The binder covers the face of a β-sheet on a bacterial antibiotic biosynthesis monooxygenase, together with the loop at the end of that target's chain. This surface mixes aromatic and aliphatic side chains with histidines and threonines, and the 64-residue minibinder lays two helices across it.

Target sequence: MLLLKIATTRTWHGIVPIEKAEAFQNYLKNTGIAEAKALSGNKGAYIYSLSQGEFEHFFMVSYWENIKSIHSFAGSNPHIAVTYPEDNKYCLISDPIVLHHEVQKVPLEFPLYL

Starting binder: HNKSREELLVEYAAASEAFVRALVNYIQVADDNGGGEMNPEEKEALERFKSAVDTFIRVWRLLQ

Folding the sequences together gives this model.
């Protein structure tokens, strides 16, 4: 049976102090999310977050036609996290390595129960 | 009892992969079943994702 891979997902992780979480979520929406969604190869971009102790963990999950289409967002080394000038304002600790997976479908909506 | 940093980095990579696979799987299961009330398959996928997140966060904290 042939499995068709129709998209590549890109998952970024970072944390901020919990008191900065609401502001950082808005910042991420206006930077990473907005920039990813503006690119023609993008099939969607979403935020998942969760609180753990004094920190809020953020996961940006974006869907792309293929790894090649991610270059317009992430540059020639797509495994490296994209950074923004005001990241330090939120005391962001960003994972330097971004994970990619091939998937068989792009979701119609991001789940609300996380 | 203390693991080497090299051992922790291996565990971190494995936990990261498992966490992201669980997230991607949960999203697909939830999308396949549509909106409305969460069925047992979605609940199981969500719980596996939450468990993988807990494991990932524990390993991440050990590296700090």
């Amino acid at each position: 049976m042939l499995l068709l891979k129709i998209a590549t997902t890109r998952t970024w992780h970072g944390i901020v102090p919990i008191e900065k979480a609401e502001a950082f979520q808005n910042y991420l929406k206006n930077t990473g999310i907005a920039e990813a969604k503006a690119l023609s190869g993008n099939k969607g971009a979403y935020i998942y977050s969760l609180s753990q102790g004094e920190f809020e963990h953020f996961f940006m999950v974006s869907y792309w036609e293929n790894i090649k289409s991610i270059h317009s967002f992430a540059g020639s080394n797509p495994h490296i996290a994209v950074t923004y000038p005001e990241d330090n304002k939120y005391c962001l600790i960003s994972d330097p390595i971004v994970l990619h997976h091939e998937v068989q479908k792009v979701p119609l909506e991001f789940p609300l129960y996380l | 009892h203390n693991k080497s940093r090299e051992e922790l980095l291996v565990e971190y990579a494995a936990a990261s992969e498992a966490f992201v696979r669980a997230l991607v799987n949960y999203i697909q299961v939830a999308d396949d079943n549509g909106g409305g009330e969460m069925n047992p398959e979605e609940k199981e996928a969500l719980e596996r994702f939450k468990s993988a997140v807990d494991t990932f966060i524990r390993v991440w904290r050990l590296l700090q």

All structures and binding changes here are computed by a model rather than measured. Each variant is built on the running best, initially the starting binder, and compared with it.

## Val20 to Phe

Binder Val20, in helix 1, rests against target Thr11, Leu99 and His101. One would expect the Phe variant to bind more weakly than the running best. The model cannot place it with confidence; the ring is probably too bulky for this spot. Val20 stays.

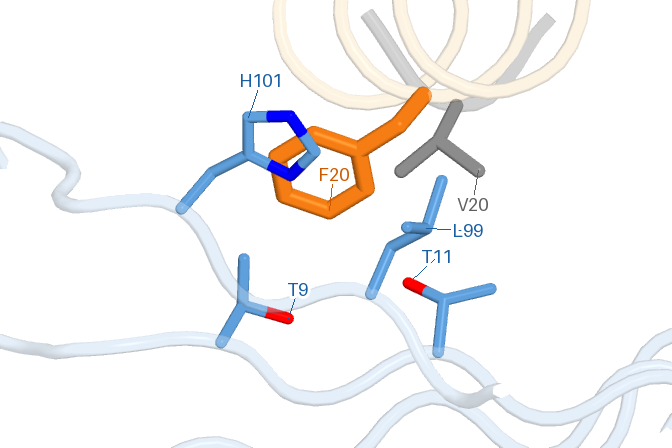
Val20 to Phe, with the old side chain gray, the new one orange, and target Thr9, Thr11, Leu99 and His101 blue. Throughout, dashed lines are the polar contacts of just the one model drawn; the description keeps to bonds found in a majority of the models.

## Phe56 to Trp

In helix 2, Phe56 touches target His13 and Phe59. With Trp here, predicted affinity increases greatly. The indole meets target His13, Ile15, His57 and Asp95, hydrogen-bonding to the last. A broader ring with an NH donor likely suits this partly polar patch. This variant becomes the running best.

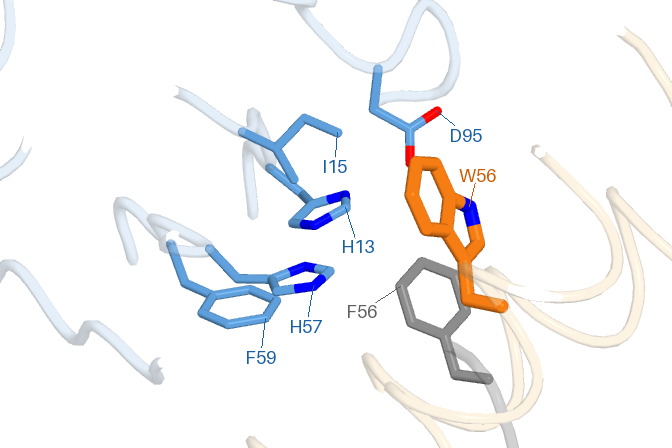
Phe56 to Trp beside target His13, Ile15, His57, Phe59 and Asp95.

## Leu23 to Met, Gly35 to Tyr

Leu23 in helix 1 nestles against target Tyr48, Phe59 and Val61; Gly35, in the binder's loop, has no lasting contact. If you make both swaps, predicted binding drops sharply. Met23 keeps target Val61 and reaches Leu112 but leaves both aromatics, while Tyr35 engages target Glu109 and Pro111. New loop contacts apparently cannot replace packing on the sheet.

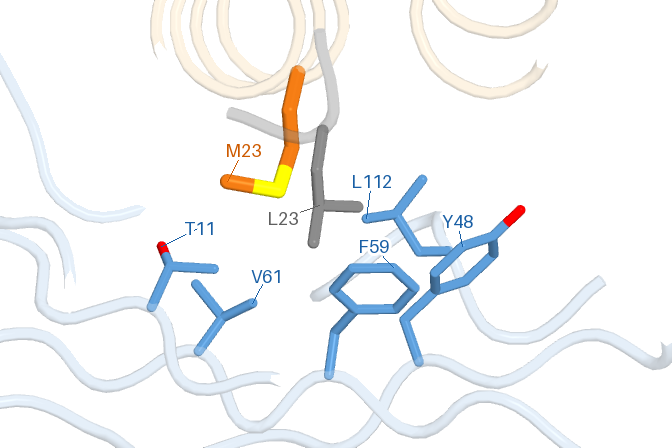
Leu23 to Met near target Tyr48, Phe59, Val61 and Leu112.

## Gly34 to Asn, Trp60 to Tyr

Loop residue Gly34 grazes target Glu109, and Trp60 in helix 2 covers target Ile15, Phe55 and Ile93. Should the binder carry both swaps, its affinity is predicted to fall. Asn34 remains marginal, and Tyr60 retains only target Ile93. The smaller ring probably covers this hydrophobic patch less well.

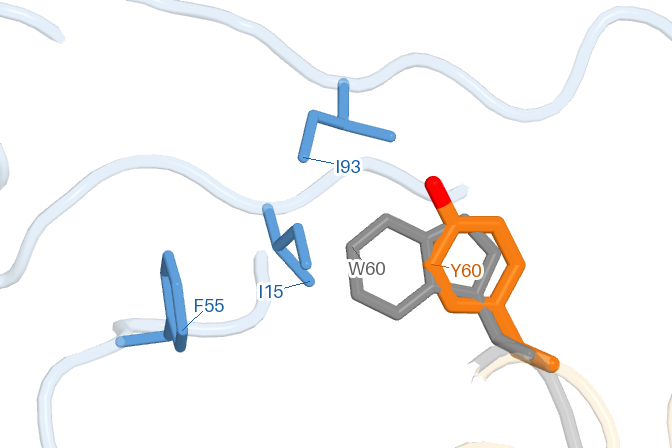
Trp60 to Tyr beside target Ile15, Phe55 and Ile93.

## Gly34 to Lys, Phe49 to Leu

Gly34 skims target Glu109, while Phe49 in helix 2 lies against target Phe59 and Leu114. Our model estimates that this pair greatly diminishes binding. Neither new residue holds a contact, and binder Phe19, Ile27 and Leu46 also lose packing. The ring at 49 may brace its surroundings, although replacing a flexible loop glycine could contribute.

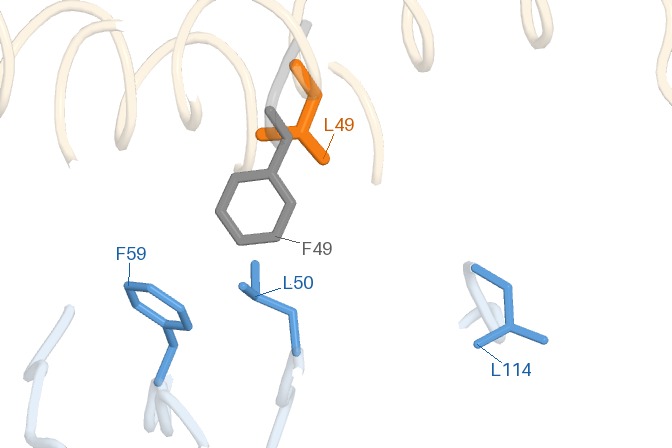
Phe49 to Leu near target Leu50, Phe59 and Leu114.

## Arg21 to Gln, Leu23 to Tyr

In helix 1, Arg21 leans on target His101, and Leu23 on target Tyr48, Phe59 and Val61. One would expect this variant to bind far more weakly. No reliable bound arrangement emerges, so contacts cannot explain the result; crowding by the tyrosine is one possibility.

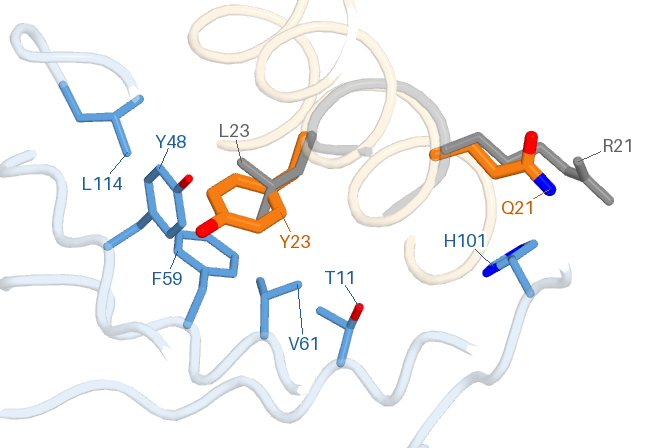
Leu23 to Tyr and Arg21 to Gln, laid onto the earlier design's pose, near target Tyr48, Phe59, Val61 and His101.

## Leu23 to Val, Leu46 to Met

Leu23 spans target Tyr48, Phe59 and Val61, and Leu46 in helix 2 touches target Leu114. With both swaps, computed affinity decreases. Val23 reaches only target Val61, and Met46 has no stable partner. Valine is plausibly too short to reach the aromatics, though either swap could be responsible.

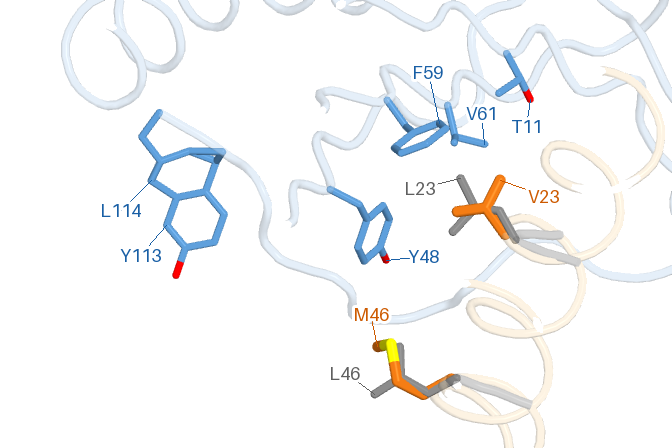
Leu23 to Val and Leu46 to Met near target Tyr48, Phe59, Val61 and Leu114.

## Leu23 to Trp, Arg61 to His

Leu23 occupies that same hydrophobic patch, while Arg61 in helix 2 forms a salt bridge with target Glu54. If you make these swaps, modelled binding falls steeply. Trp23 touches target Val61 and hydrogen-bonds to Tyr63, the salt bridge disappears, and the binder shifts. The indole may push helix 1 out of place.

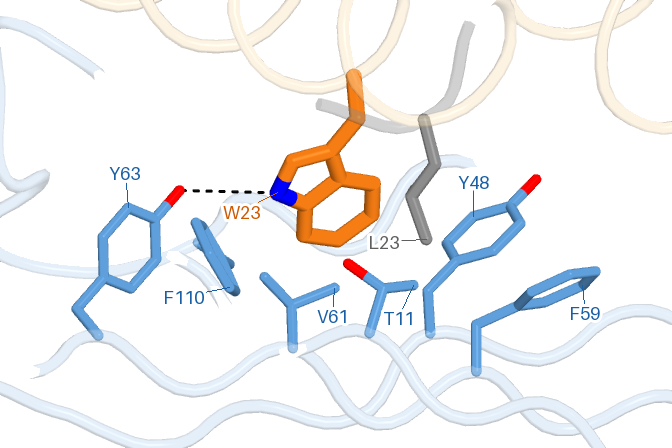
Leu23 to Trp among target Tyr48, Phe59, Val61 and Tyr63.

## Val24 to Leu, Ile57 to Ser

Val24 in helix 1 scarcely reaches target Thr9, Thr11 and Val103; Ile57 in helix 2 contacts target Phe55 and His57. Should the binder carry both swaps, its affinity is expected to rise. Leu24 settles against target Thr9 and His101, and Ser57 hydrogen-bonds to target Gln52. Longer reach, a better polar match or both may explain the gain. Both join Trp56 in the running best.

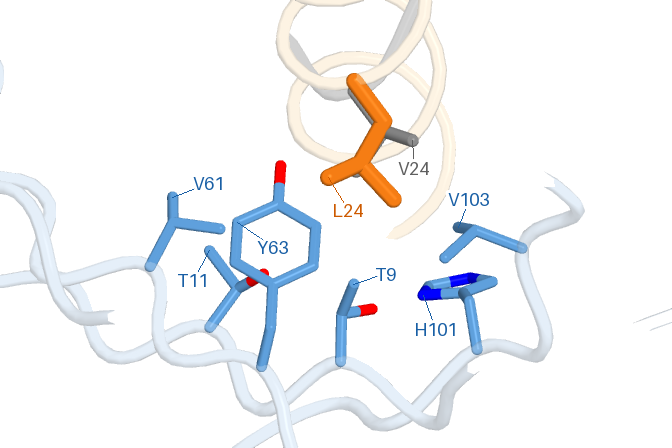
Val24 to Leu near target Thr9, Thr11, His101 and Val103.

## Leu46 to Tyr

Binder Leu46 sits against target Leu114. Our model estimates that Tyr leaves binding about unchanged. The ring keeps the same partner, so its extra bulk seems to add nothing. Leu46 stays.

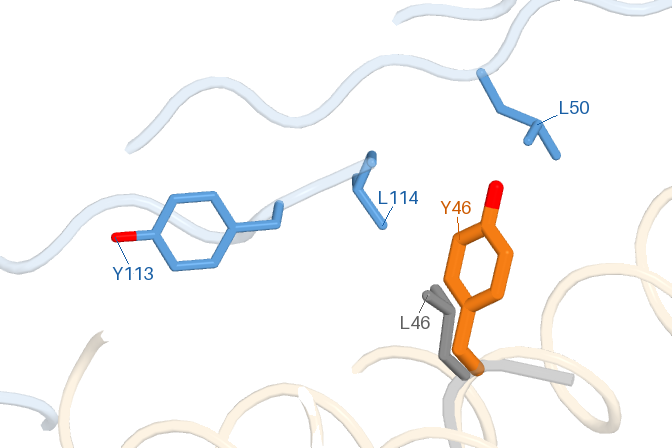
Leu46 to Tyr near target Leu50, Tyr113 and Leu114.

## Tyr26 to Phe, Met38 to Ala

Tyr26 in helix 1 contacts target Leu112 and Leu114, and loop residue Met38 brushes target Tyr113. One would expect this variant to bind about as tightly as the running best. Phe26 lies on target Pro111 and Leu114, while Ala38 has no regular partner. The hydroxyl and the long methionine appear dispensable, but neither swap is kept.

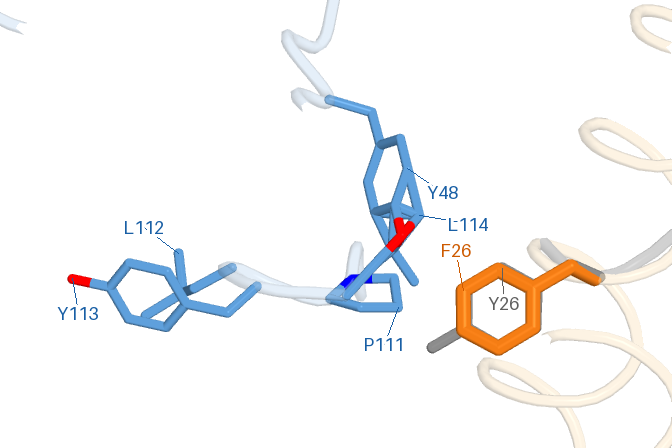
Tyr26 to Phe beside target Pro111, Leu112 and Leu114.

## Glu17 to Gln, Ile27 to Lys

In helix 1, Glu17 hydrogen-bonds to target His101, and Ile27 fits against target Tyr48, Val61 and Pro107. With both swaps, predicted affinity decreases greatly. Gln17 preserves its hydrogen bond; Lys27 forms one with target Tyr48 but loses Val61. A charge in largely nonpolar surroundings is the likelier cause.

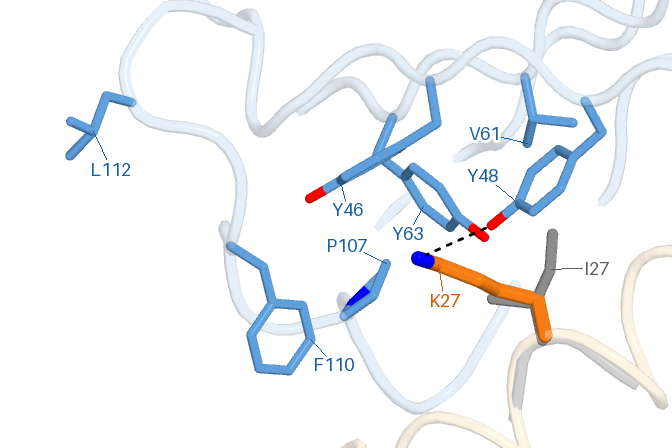
Ile27 to Lys among target Tyr48, Val61, Pro107 and Phe110.

## Asp31 to Met, Phe49 to Asn

Asp31 in helix 1 forms a salt bridge with target Lys105, touches Pro107 and hydrogen-bonds to the Leu108 backbone. Binder Phe49 contacts target Phe59. If you make both swaps, predicted binding goes down. Met31 offers only packing, and Asn49 trades target Phe59 for a hydrogen bond to Tyr48. Either the lost polar links or the missing ring could matter.

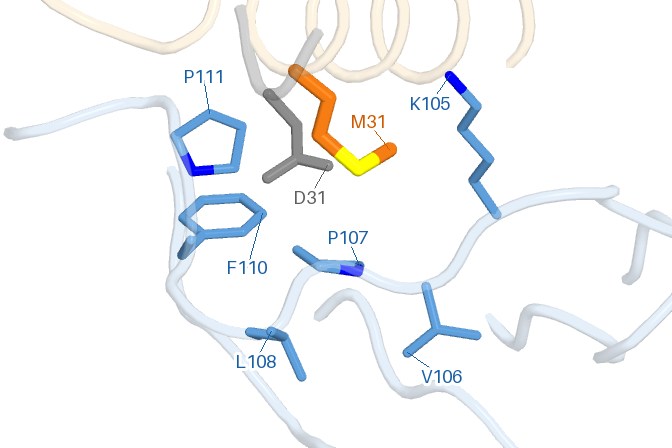
Asp31 to Met beside target Lys105, Pro107, Leu108 and Pro111.

## Leu23 to Trp alone

Leu23 still contacts target Tyr48, Phe59 and Val61. Should the binder carry Trp here, its computed affinity will fall sharply. Trp23 exchanges target Phe59 for Phe110, while binder Phe19 and Ile27 lose contacts with the sheet. This isolates position 23 and suggests that a large ring displaces its neighbors.

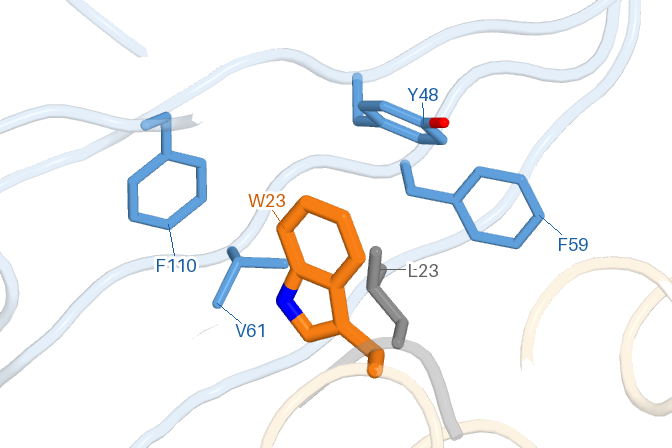
Leu23 to Trp among target Tyr48, Phe59, Val61 and Phe110.

## Asp32 to Tyr

Near the end of helix 1, Asp32 makes a salt bridge with target Lys105. Our model estimates that Tyr makes little difference to binding. It only grazes the lysine, but the bridge may be redundant because binder Asp31 pairs with the same charge. Asp32 stays.

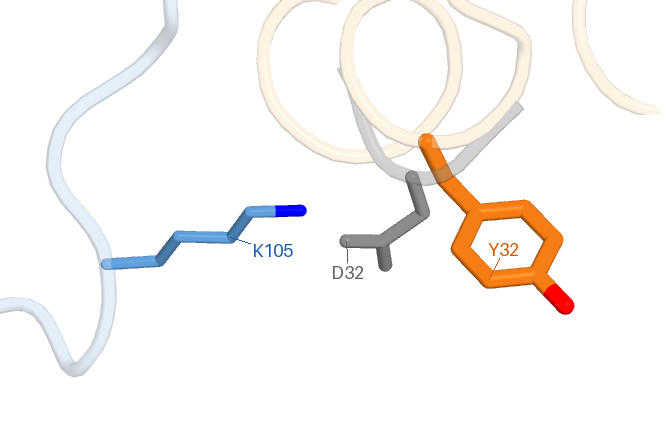
Asp32 to Tyr beside target Lys105.

## Asp31 to Tyr

Asp31 holds target Lys105, Pro107 and the Leu108 backbone. One would expect the Tyr variant to bind about as tightly. The ring lies against target Met1, Leu2, Pro107 and Phe110, so added packing probably offsets the lost polar bonds. Asp31 is retained.

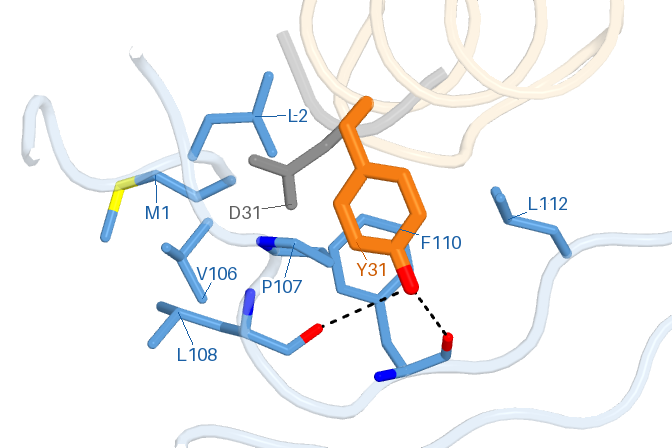
Asp31 to Tyr near target Met1, Leu2, Pro107 and Phe110.

## Met38 to Tyr, Trp60 to Leu

Met38 lightly touches target Tyr113, and Trp60 rests on target Ile15 and Ile93. With both swaps, modelled affinity decreases. Neither replacement keeps hold of the target. Since Ala38 appears tolerated, losing the indole is the more plausible cause.

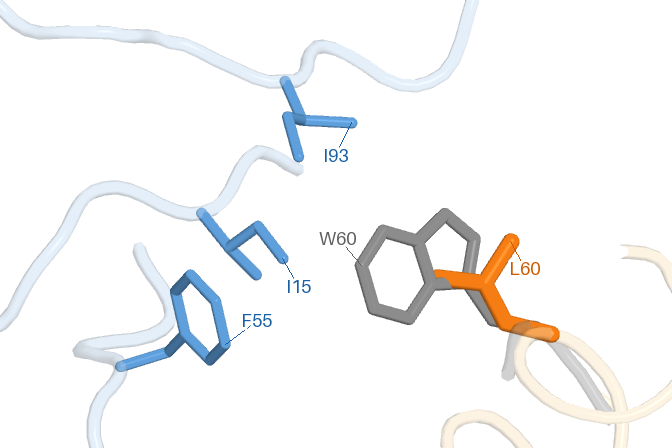
Trp60 to Leu near target Ile15, Phe55 and Ile93.

## Tyr12 to Ile, Phe19 to Met

In helix 1, Tyr12 hydrogen-bonds to target Asp95, and Phe19 meets target His13 and Phe59. If you make both swaps, predicted binding goes up. Ile12 loses contact, Met19 keeps both partners, and binder Ser57 gains a hydrogen bond to target His57. The contacts do not clearly explain the gain, though flexible methionine may let the helices settle. Both swaps enter the running best.

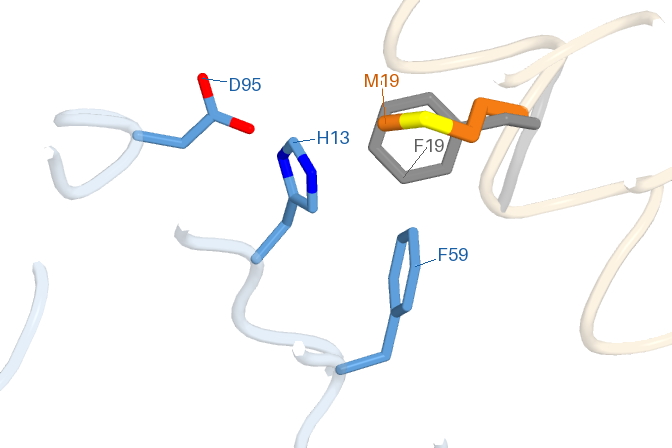
Phe19 to Met near target His13, Phe59 and Asp95.

## Ser4 to Thr, Glu42 to Gln

Neither Ser4, in the binder's opening loop, nor Glu42, in helix 2, consistently touches the target. Our model estimates that these swaps leave binding about the same. The replacements also stay off the interface, which likely explains the result, and neither is kept.

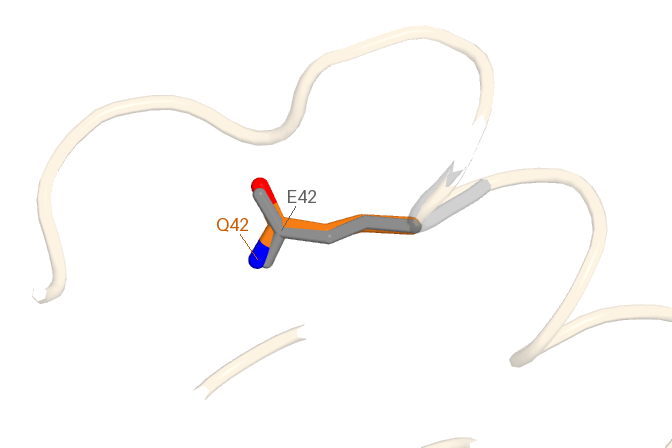
Glu42 to Gln, with no target residue close enough to draw.

## What this target wants

The best design overall carries Tyr12 to Ile, Phe19 to Met, Val24 to Leu, Phe56 to Trp and Ile57 to Ser. It is predicted to bind far better than the start, with a confidently modelled interface.

Final binder: HNKSREELLVEIAAASEAMVRALLNYIQVADDNGGGEMNPEEKEALERFKSAVDTWSRVWRLLQ

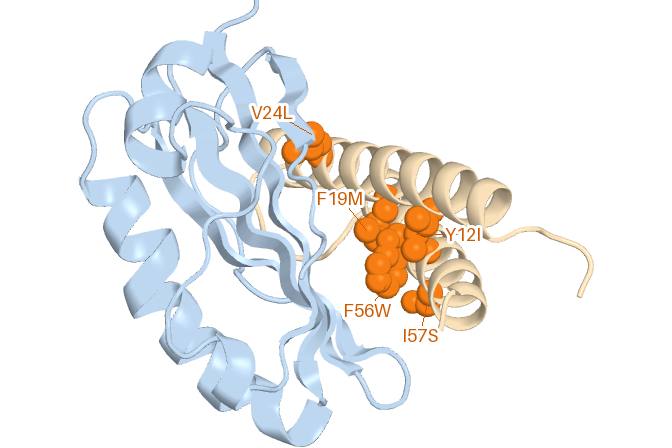
The final complex, with the target pale blue, the binder pale orange, and side chains that differ from the start as orange spheres.

Along binder helix 1, the predictions favor moderately sized hydrophobic side chains facing the sheet: Val20, Leu23 and Ile27, joined by Met19 and Leu24, each supported only as part of a pair. Along helix 2, they favor broad aromatics, most clearly Trp56 and probably Phe49 and Trp60. Small, polar Ser57 appears to suit target Gln52 and His57, although it too arrives in a pair.

The predictions argue against large rings at binder positions 20 and 23, and every tested variant replacing Leu23 fares worse. Paired swaps also caution against a charge at 27 or smaller side chains at 49 and 60. There is more freedom opposite the target's terminal loop, where Phe at binder position 26 or Tyr at 31, 32 or 46 leaves predicted binding about level.